# Mutating an antibody Fv against the Blastocystis cyclin-dependent kinases regulatory subunit

Target sequence: MEDIVERYGERFTDEDYEYRQVTIRKEYAKRIPRGKLLSEPEWRELGIHMSHGWEHYCEYRPQSNVLLFRRPIGTDGRTGHVDPELAAQMKKKFRMEYGLE

Starting Fv: VH: QVQLVQSGAEVKKPGASVKVSCKASGYTLDLYITSWVRQAPGQGIEWMGWIFAMLNDTNYAQKVQGRVTMTTDRSTSTAYMDLRSLRSDDTAVYYCARGPQGFFLPDGFYSYMDVWGQGTTVTVSS VL: DVVMTQSPLSLPVTLGQPASISCRSSQSFDDSYDANNLNWFQQRPGQSPRRLIYKVSNRDSGVPDRFSGSGSGTDFTLKISRVEAEDVGFYYCMQVLDWKYTFGGGTKVEIK

Predicted structure:
């Protein structure tokens, strides 16, 4: 089994989403279609292994081997569904940390 | 409230370095590209580069390549522009501005320099 | 290298009259994702720039509707339908191509 992933990035959040990047080894970058966002089955078939709920939401065109992912705040990684209580806690924490109401 | 607040004015001698800070509030700095430009007295705007800290990726303008380093500090939500080997023609007002969150959904992110810092005057004189 | 050429460099106008600023790119856009990624900025005296128009013709929030942008290919225009005293200052076009930003040389708008 080839490991096509070079790096799973650390997580970042804003008020609404949790984000991360996944960097594919450059020799496999041509497997990533340009101008198209991959569905969850598609990026899993590519060889990316993450918990549930992640969406390939953005193309990073300066580096074609990088995929940008996000999922709603409060997403349960086991199910891919939002836990409303967790979401409310995390949103409140973000607003306090960044001086928002 | 989304805003960028820059460090105060600096006076430097030729050959020195300057490090301008740009503190972001109201958003997660590392999720956005941060761009830097400068404006010499009585002149137009000159792009210096950008940083996307989420990927530790930078792009510097040719004119300043080799003399500039752009970084961020996630713990303080602050971007930095460090310009070395200063010359008198580096005298300018330096601005930071927020750029897009990554590059391109099919519908596009069009946040190119949508929020600006107040500017930092750097004077390089003997 | 992309070169953005603005004209005129200085634009004296009478209050209440229209003003038009031209911006010409040395290269045309033809990519649907980067197509017409042309922006306009206003810099009032003593202030930092602010964005007025993005993607050729879209006004930013809070920008009066007397400002409009148009153009395609290599030729772009910013229009002010009726100039007001607060419109004095410098105007810059800016193109994003291959992740690099290129500003026009600027146009000074002043009341005559």
């Amino acid at each position: 089994m080839e490991d096509i992933v070079e790096r799973y990035g650390e997580r970042f959040t804003d008020e609404d989403y949790e984000y991360r990047q996944v960097t594919i080894r450059k020799e496999y970058a041509k497997r990533i279609p340009r101008g198209k966002l991959l569905s969850e089955p598609e990026w899993r078939e590519l060889g990316i292994h993450m918990s549930h709920g992640w969406e390939h939401y953005c193309e990073y065109r300066p580096q074609s081997n990088v995929l940008l992912f996000r999922r709603p705040i409060g997403t349960d990684g086991r199910t891919g569904h939002v836990d409303p209580e967790l979401a409310a806690q995390m949103k409140k924490k973000f607003r306090m940390e960044y001086g928002l109401e | 409230q989304v805003q960028l607040v820059q460090s105060g004015a600096e006076v430097k001698k030729p050959g020195a370095s300057v490090k301008v800070s740009c503190k972001a509030s109201g958003y997660t700095l590392d999720l956005y590209i941060t761009s830097w430009v400068r404006q010499a007295p009585g002149q137009g705007i000159e792009w210096m580069g950008w940083i996307f800290a989420m990927l530790n990726d930078t792009n510097y303008a040719q004119k300043v390549q080799g003399r500039v380093t752009m970084t961020t500090d996630r713990s303080t939500s602050t971007a930095y522009m460090d310009l070395r080997s200063l010359r008198s023609d580096d005298t300018a007002v330096y601005y930071c501005a927020r750029g897009p969150q990554g590059f391109f959904l099919p519908d596009g992110f069009y946040s190119y320099m949508d929020v600006w810092g107040q500017g930092t005057t750097v004077t390089v004189s003997s | 290298d992309v070169v953005m050429t603005q004209s005129p460099l200085s634009l004296p106008v009478t209050l209440g009259q229209p003003a038009s600023i031209s911006c010409r790119s040395s290269q045309s856009f033809d990519d649907s994702y980067d197509a017409n990624n042309l922006n306009w900025f206003q810099q009032r005296p003593g202030q930092s720039p602010r964005r007025l128009i993005y993607k050729v013709s879209n006004r930013d929030s809070g920008v009066p509707d007397r400002f409009s942008g148009s153009g395609s290919g290599t030729d772009f225009t910013l229009k002010i339908s009726r100039v007001e005293a607060e419109d004095v200052g410098f105007y810059y076009c800016m193109q994003v191509l291959d992740w690099k930003y290129t500003f026009g040389g600027g146009t000074k708008v002043e009341i005559k």

The target is the cyclin-dependent kinases regulatory subunit of Blastocystis. Antibody residues are marked HC (heavy chain) or LC (light chain) and numbered sequentially along each chain, not by an antibody scheme.

The site spans several strands and their adjoining loops. Initially, CDR-H1 covers target Phe12, CDR-H2 lies across target Gln21 and Tyr60, and CDR-H3 joins the light chain around target Arg61 and Pro62. All structures here are computed models, and the effects on binding are predicted from them rather than measured. Each variant is compared with its parent, the best design so far.

## 1. HC Gly26 to Val, Leu31 to Ile, Leu55 to Tyr and Asp57 to Asn

Predicted binding is far weaker with these four mutations. The Fv adopts a different pose, with HC Tyr55 lying toward target Glu10 and Phe12, away from the leucine's hydrophobic partners Tyr60, Val66 and Leu68. HC Asn57 loses the hydrogen bonds to target Tyr60 and Gln63. The tyrosine may be too bulky for the original site, though its effect is not isolated.

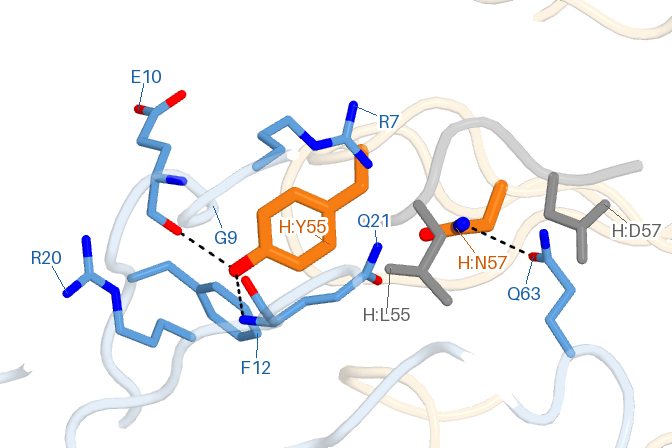
HC Leu55 to Tyr and Asp57 to Asn near target Glu10, Phe12 and Gln21, with old side chains gray, new ones orange and target residues blue. The close-ups each come from a single predicted structure, whose polar contacts are dashed; the text goes by what most predictions agree on, which may be fewer bonds.

## 2. HC Phe109 to Val

This CDR-H3 variant scores level with the parent and is not kept. Neither side chain makes steady contact with the target. Elsewhere, the salt bridge from LC Asp31 to target Arg61 disappears at no evident cost.

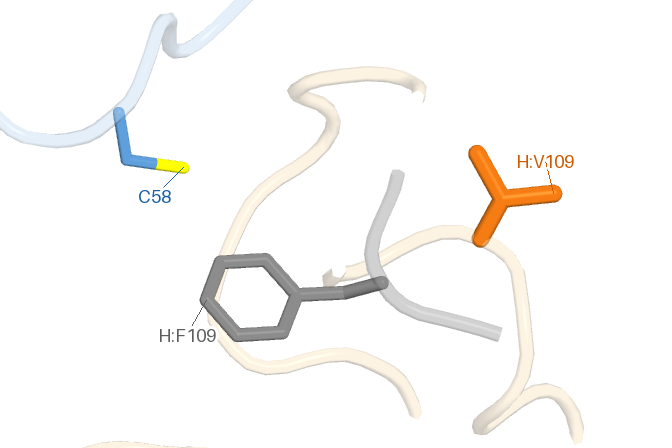
HC Phe109 to Val, with target Cys58.

## 3. HC Phe103 to Gly; LC Asp31 to Ser, Ala35 to Glu and Trp99 to Phe

Together these mutations strengthen the modelled interaction, and the variant becomes the parent. HC Gly103 gives up the ring's contact with target Pro62 and only skims the nearby surface. LC Ser31 replaces a salt bridge to target Arg61 with a hydrogen bond, LC Phe99 still rests against target Arg61 and Pro62, and LC Glu35 has no steady partner. Removing bulk may let CDR-H3 settle more comfortably, but no single mutation can take the credit.

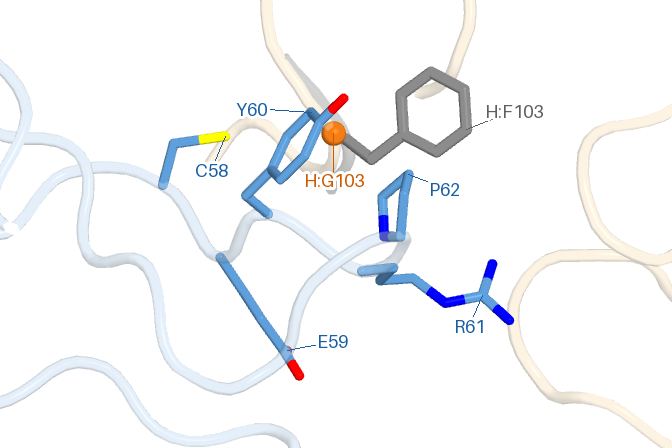
HC Phe103 to Gly beside target Cys58 through Pro62.

## 4. HC Tyr27 to Asp, Leu31 to Glu, Phe52 to Tyr and Leu105 to Val

The combination scores far below the parent. HC Glu31 loses the leucine's contacts with target Phe12, Asp14 and Tyr19, the pose shifts, and HC Thr28 no longer bonds to the target Thr13 backbone. HC Tyr52 still meets target Tyr60. A carboxylate plausibly suits the aromatic, acidic patch around target Asp14 poorly, although the other mutations may contribute.

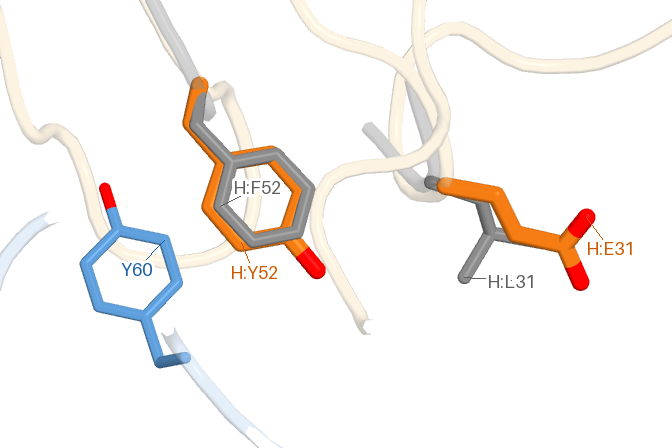
HC Leu31 to Glu and Phe52 to Tyr with target Tyr60, the old binder laid onto the new pose.

## 5. HC Asp57 to Asn

On its own, this CDR-H2 mutation is expected to hurt. The aspartate hydrogen-bonds to both target Tyr60 and Gln63, whereas the asparagine keeps the first bond and merely touches Gln63. Their shapes are nearly identical, which suggests that the site prefers the carboxylate's paired acceptor oxygens.

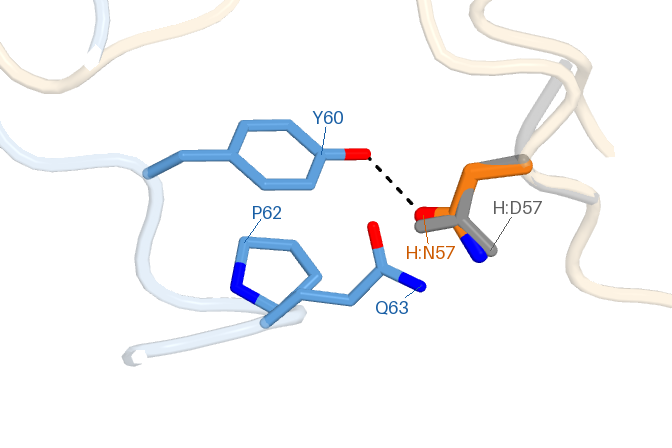
HC Asp57 to Asn beside target Tyr60 and Gln63.

## 6. HC Gly102 to Ser

Predicted binding hardly changes, so the parent stays. In CDR-H3, the serine contacts and hydrogen-bonds to target Tyr57, where glycine only brushes the surface. The new bond may simply repay the cost of taking a hydroxyl out of water.

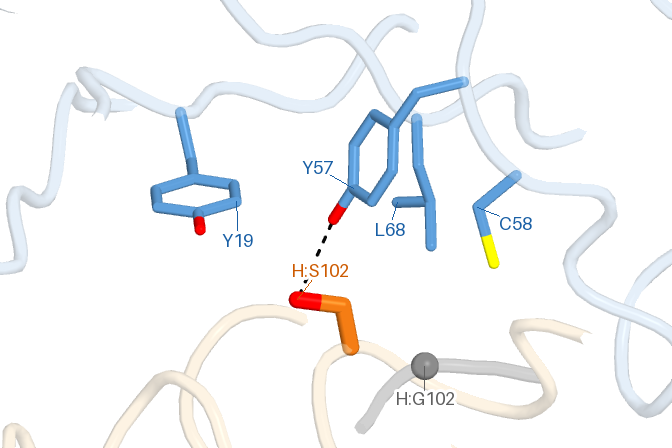
HC Gly102 to Ser near target Tyr57 and Cys58.

## 7. LC Ser31 to Asp

This CDR-L1 reversion scores about the same and is not carried forward. The hydrogen bond to target Arg61 goes, and the original salt bridge does not return. The serine therefore seems unlikely to explain the gain in variant 3 by itself.

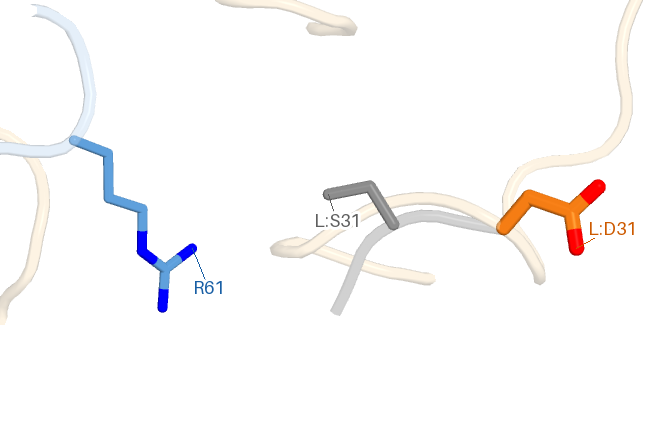
LC Ser31 to Asp, with target Arg61.

## 8. HC Gly26 to Met, Tyr27 to Leu, Leu31 to Asn and Phe52 to Leu

With this set, the modelled interaction gets weaker. HC Met26 reaches target Leu100, but HC Asn31 keeps only target Phe12, releasing Asp14 and Tyr19. Also lost are the HC Thr28 hydrogen bond and the salt bridge from framework HC Arg74 to target Glu10. A new peripheral contact apparently cannot offset the loosening around target Phe12.

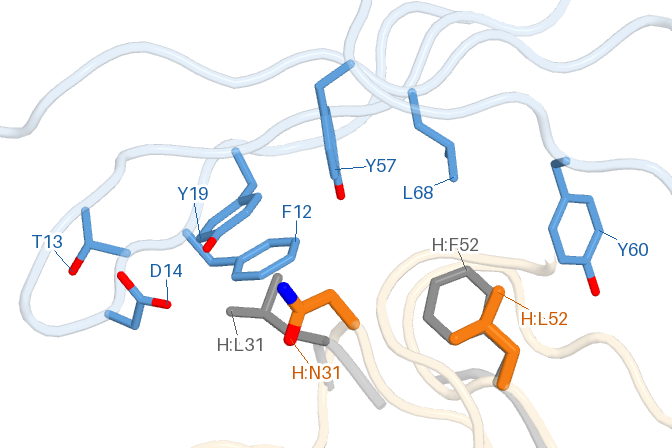
HC Leu31 to Asn and Phe52 to Leu among target Phe12, Asp14, Tyr19 and Tyr60.

## 9. HC Asp30 to Gln

This CDR-H1 mutation is expected to help, and it is carried forward. Both side chains lie against target Phe12, and HC Phe104 gains a contact with target Pro62 that also appears in variants with no gain. The contacts thus leave the result unexplained; removing a negative charge near an acidic target loop is one possibility.

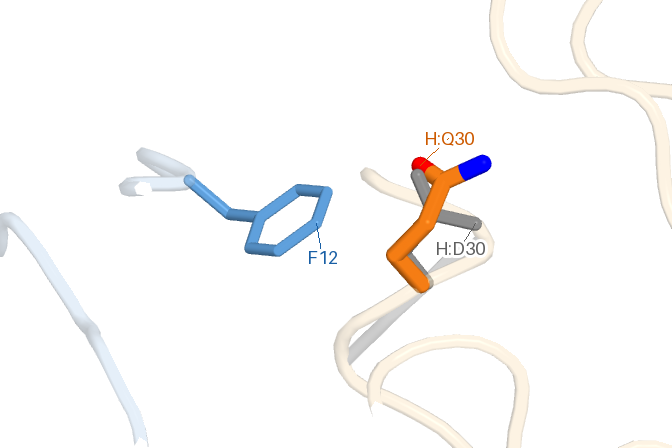
HC Asp30 to Gln beside target Phe12.

## 10. HC Leu31 to Ile, Leu55 to Thr, Gly102 to Ile and Gly103 to Val

These four leave predicted binding about where it was and are dropped. HC Ile31 retains the leucine's partners, HC Thr55 trades contact with target Val66 for a hydrogen bond to Tyr60, and HC Ile102 meets target Tyr57 and Cys58. HC Val103 makes only glancing contact, while HC Asp57 loses its bond to target Gln63. Gains and losses may cancel.

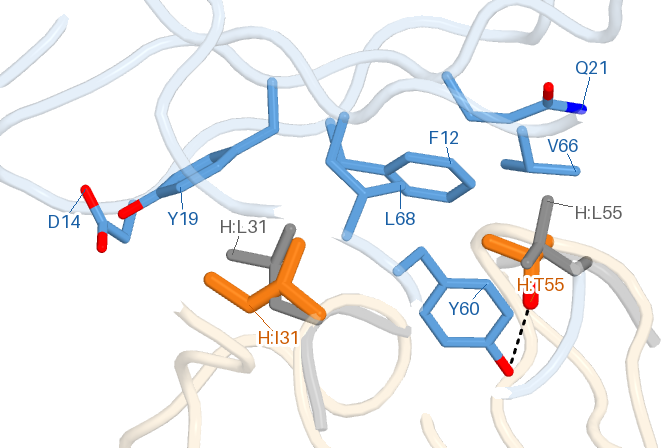
HC Leu55 to Thr and Leu31 to Ile with target Phe12, Tyr19, Gln21 and Tyr60.

## 11. HC Gln30 to Glu, Gln101 to Phe and Phe104 to Gly; LC Phe99 to Tyr

The variant scores on a par with the parent, which stays. HC Phe101 exchanges a hydrogen bond to target Tyr19 for contact with Tyr60, and HC Gly104 lets go of target Pro62. HC Glu30 and LC Tyr99 keep their predecessors' partners. One aromatic contact may be compensating for another.

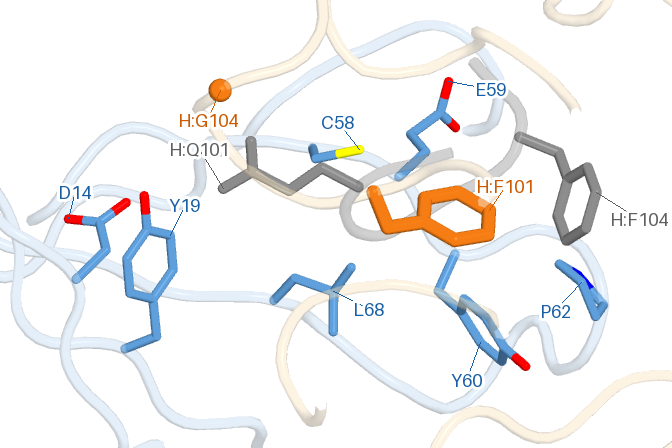
HC Gln101 to Phe and Phe104 to Gly near target Tyr19, Tyr60 and Pro62.

## 12. HC Leu55 to Val

Predicted binding is stronger with valine, making this the new parent. Both residues touch target Gln21, Tyr60 and Val66, so no new partner explains the gain. Perhaps the shorter, branched side chain fits this largely hydrophobic surface with less strain or less loss of freedom.

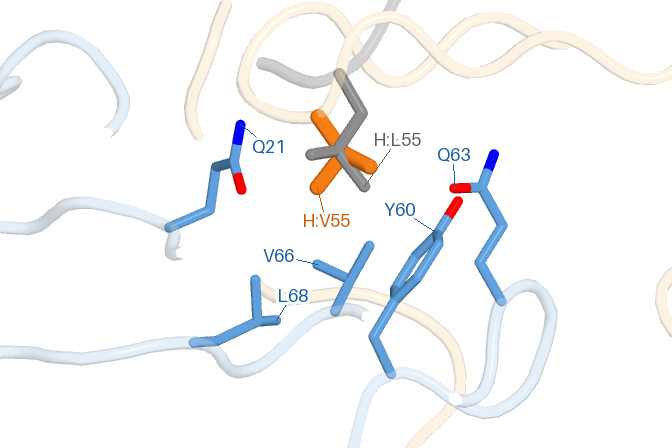
HC Leu55 to Val among target Gln21, Tyr60 and Val66.

## 13. HC Phe104 to Trp

The modelled interaction is essentially unchanged, and phenylalanine stays. The larger CDR-H3 ring spreads from target Pro62 onto Tyr60 and Arg61, but a backbone hydrogen bond with Arg61 is lost, possibly offsetting the extra coverage.

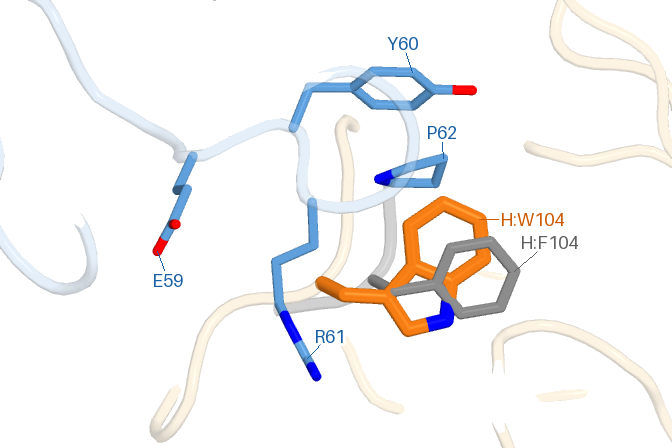
HC Phe104 to Trp beside target Tyr60, Arg61 and Pro62.

## 14. LC Asp34 to Pro

This CDR-L1 mutation is expected to be neutral and is not kept. Proline gives up the salt bridge to target Arg61, but neighbouring LC Glu35 forms one instead. The arginine seems able to use either carboxylate.

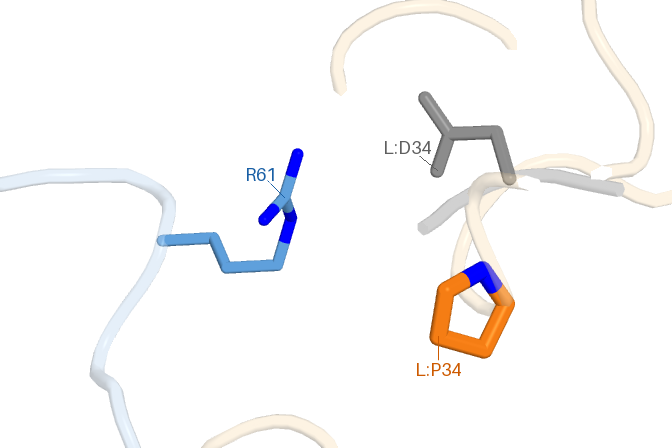
LC Asp34 to Pro, with target Arg61.

## 15. HC Gln30 to Tyr

Tyrosine here scores below the parent. It rests on target Phe12 just as glutamine does, so the contacts offer no explanation. A rigid ring may be harder to accommodate than a flexible chain, even beside an aromatic partner.

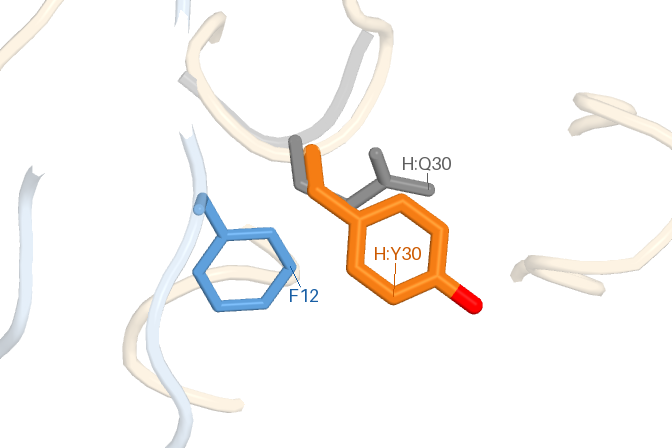
HC Gln30 to Tyr beside target Phe12.

## 16. HC Gly103 to Asp

Aspartate at this CDR-H3 position weakens predicted binding. It only grazes target Cys58, much as glycine grazes target Tyr60, and HC Val55 loses contact with target Gln21. Since valine is tolerated here within variant 10, an unpaired charge near target Glu59 seems a likelier cause than size alone.

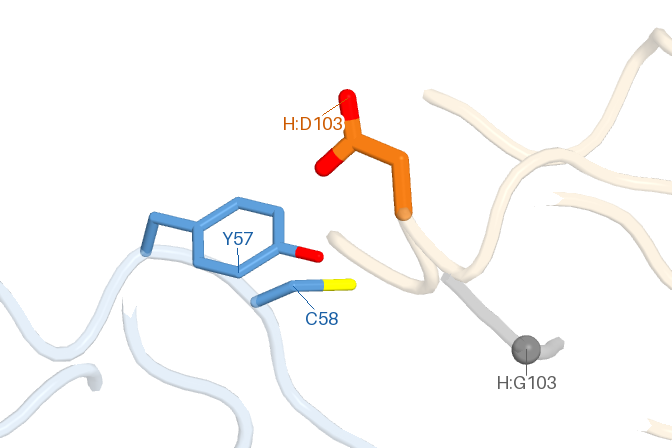
HC Gly103 to Asp with target Tyr57 and Cys58, the old binder laid onto the new pose.

## 17. HC Phe109 to Leu

Leucine makes no appreciable difference to the modelled interaction, and the parent stays. Like phenylalanine and valine at this position, it finds no lasting partner on the target.

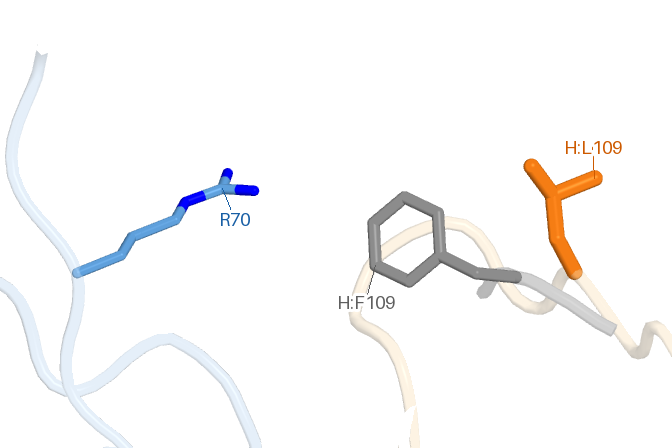
HC Phe109 to Leu, with target Arg70.

## The resulting design

Variant 12 is the best overall, scoring far above the start with a confidently predicted interface. It carries HC Asp30 to Gln, Leu55 to Val and Phe103 to Gly, plus LC Asp31 to Ser, Ala35 to Glu and Trp99 to Phe.

Final Fv: VH: QVQLVQSGAEVKKPGASVKVSCKASGYTLQLYITSWVRQAPGQGIEWMGWIFAMVNDTNYAQKVQGRVTMTTDRSTSTAYMDLRSLRSDDTAVYYCARGPQGGFLPDGFYSYMDVWGQGTTVTVSS VL: DVVMTQSPLSLPVTLGQPASISCRSSQSFDSSYDENNLNWFQQRPGQSPRRLIYKVSNRDSGVPDRFSGSGSGTDFTLKISRVEAEDVGFYYCMQVLDFKYTFGGGTKVEIK

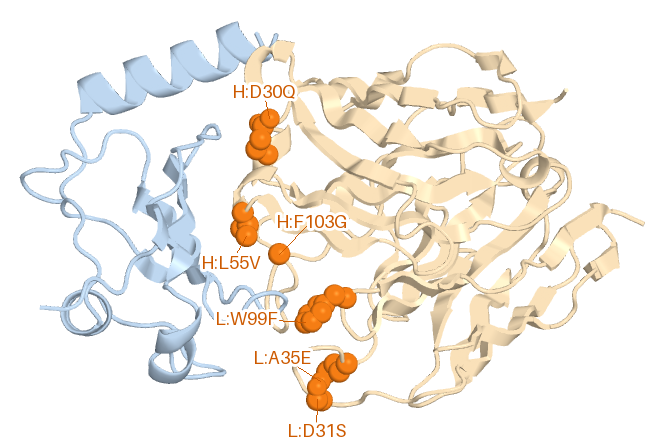
The final complex, with the target pale blue, the binder pale orange and side chains that differ from the start as orange spheres.

## What this target wants from a binder

Around target Phe12, the predictions favor glutamine at HC 30 and an aliphatic residue at HC 31, the latter inferred only from combined mutations. HC Thr28 and Arg74 hold the adjacent target backbone through hydrogen bonds.

Around target Tyr60, single mutations give clear predicted preferences: compact, hydrophobic valine at HC 55 and aspartate at HC 57. HC Phe52 and Met54 supply further nonpolar contact.

At target Arg61 and Pro62, the favored models place aromatic rings at LC 33, LC 99 and HC 104, with a CDR-L1 carboxylate pairing with the arginine. This region tolerates more substitution, and extra CDR-H3 contacts bring no clear predicted gain.

The predictions argue against tyrosine at HC 30, asparagine at HC 57 and aspartate at HC 103. With less certainty, they also disfavor a polar residue at HC 31 and a bulky ring at HC 55.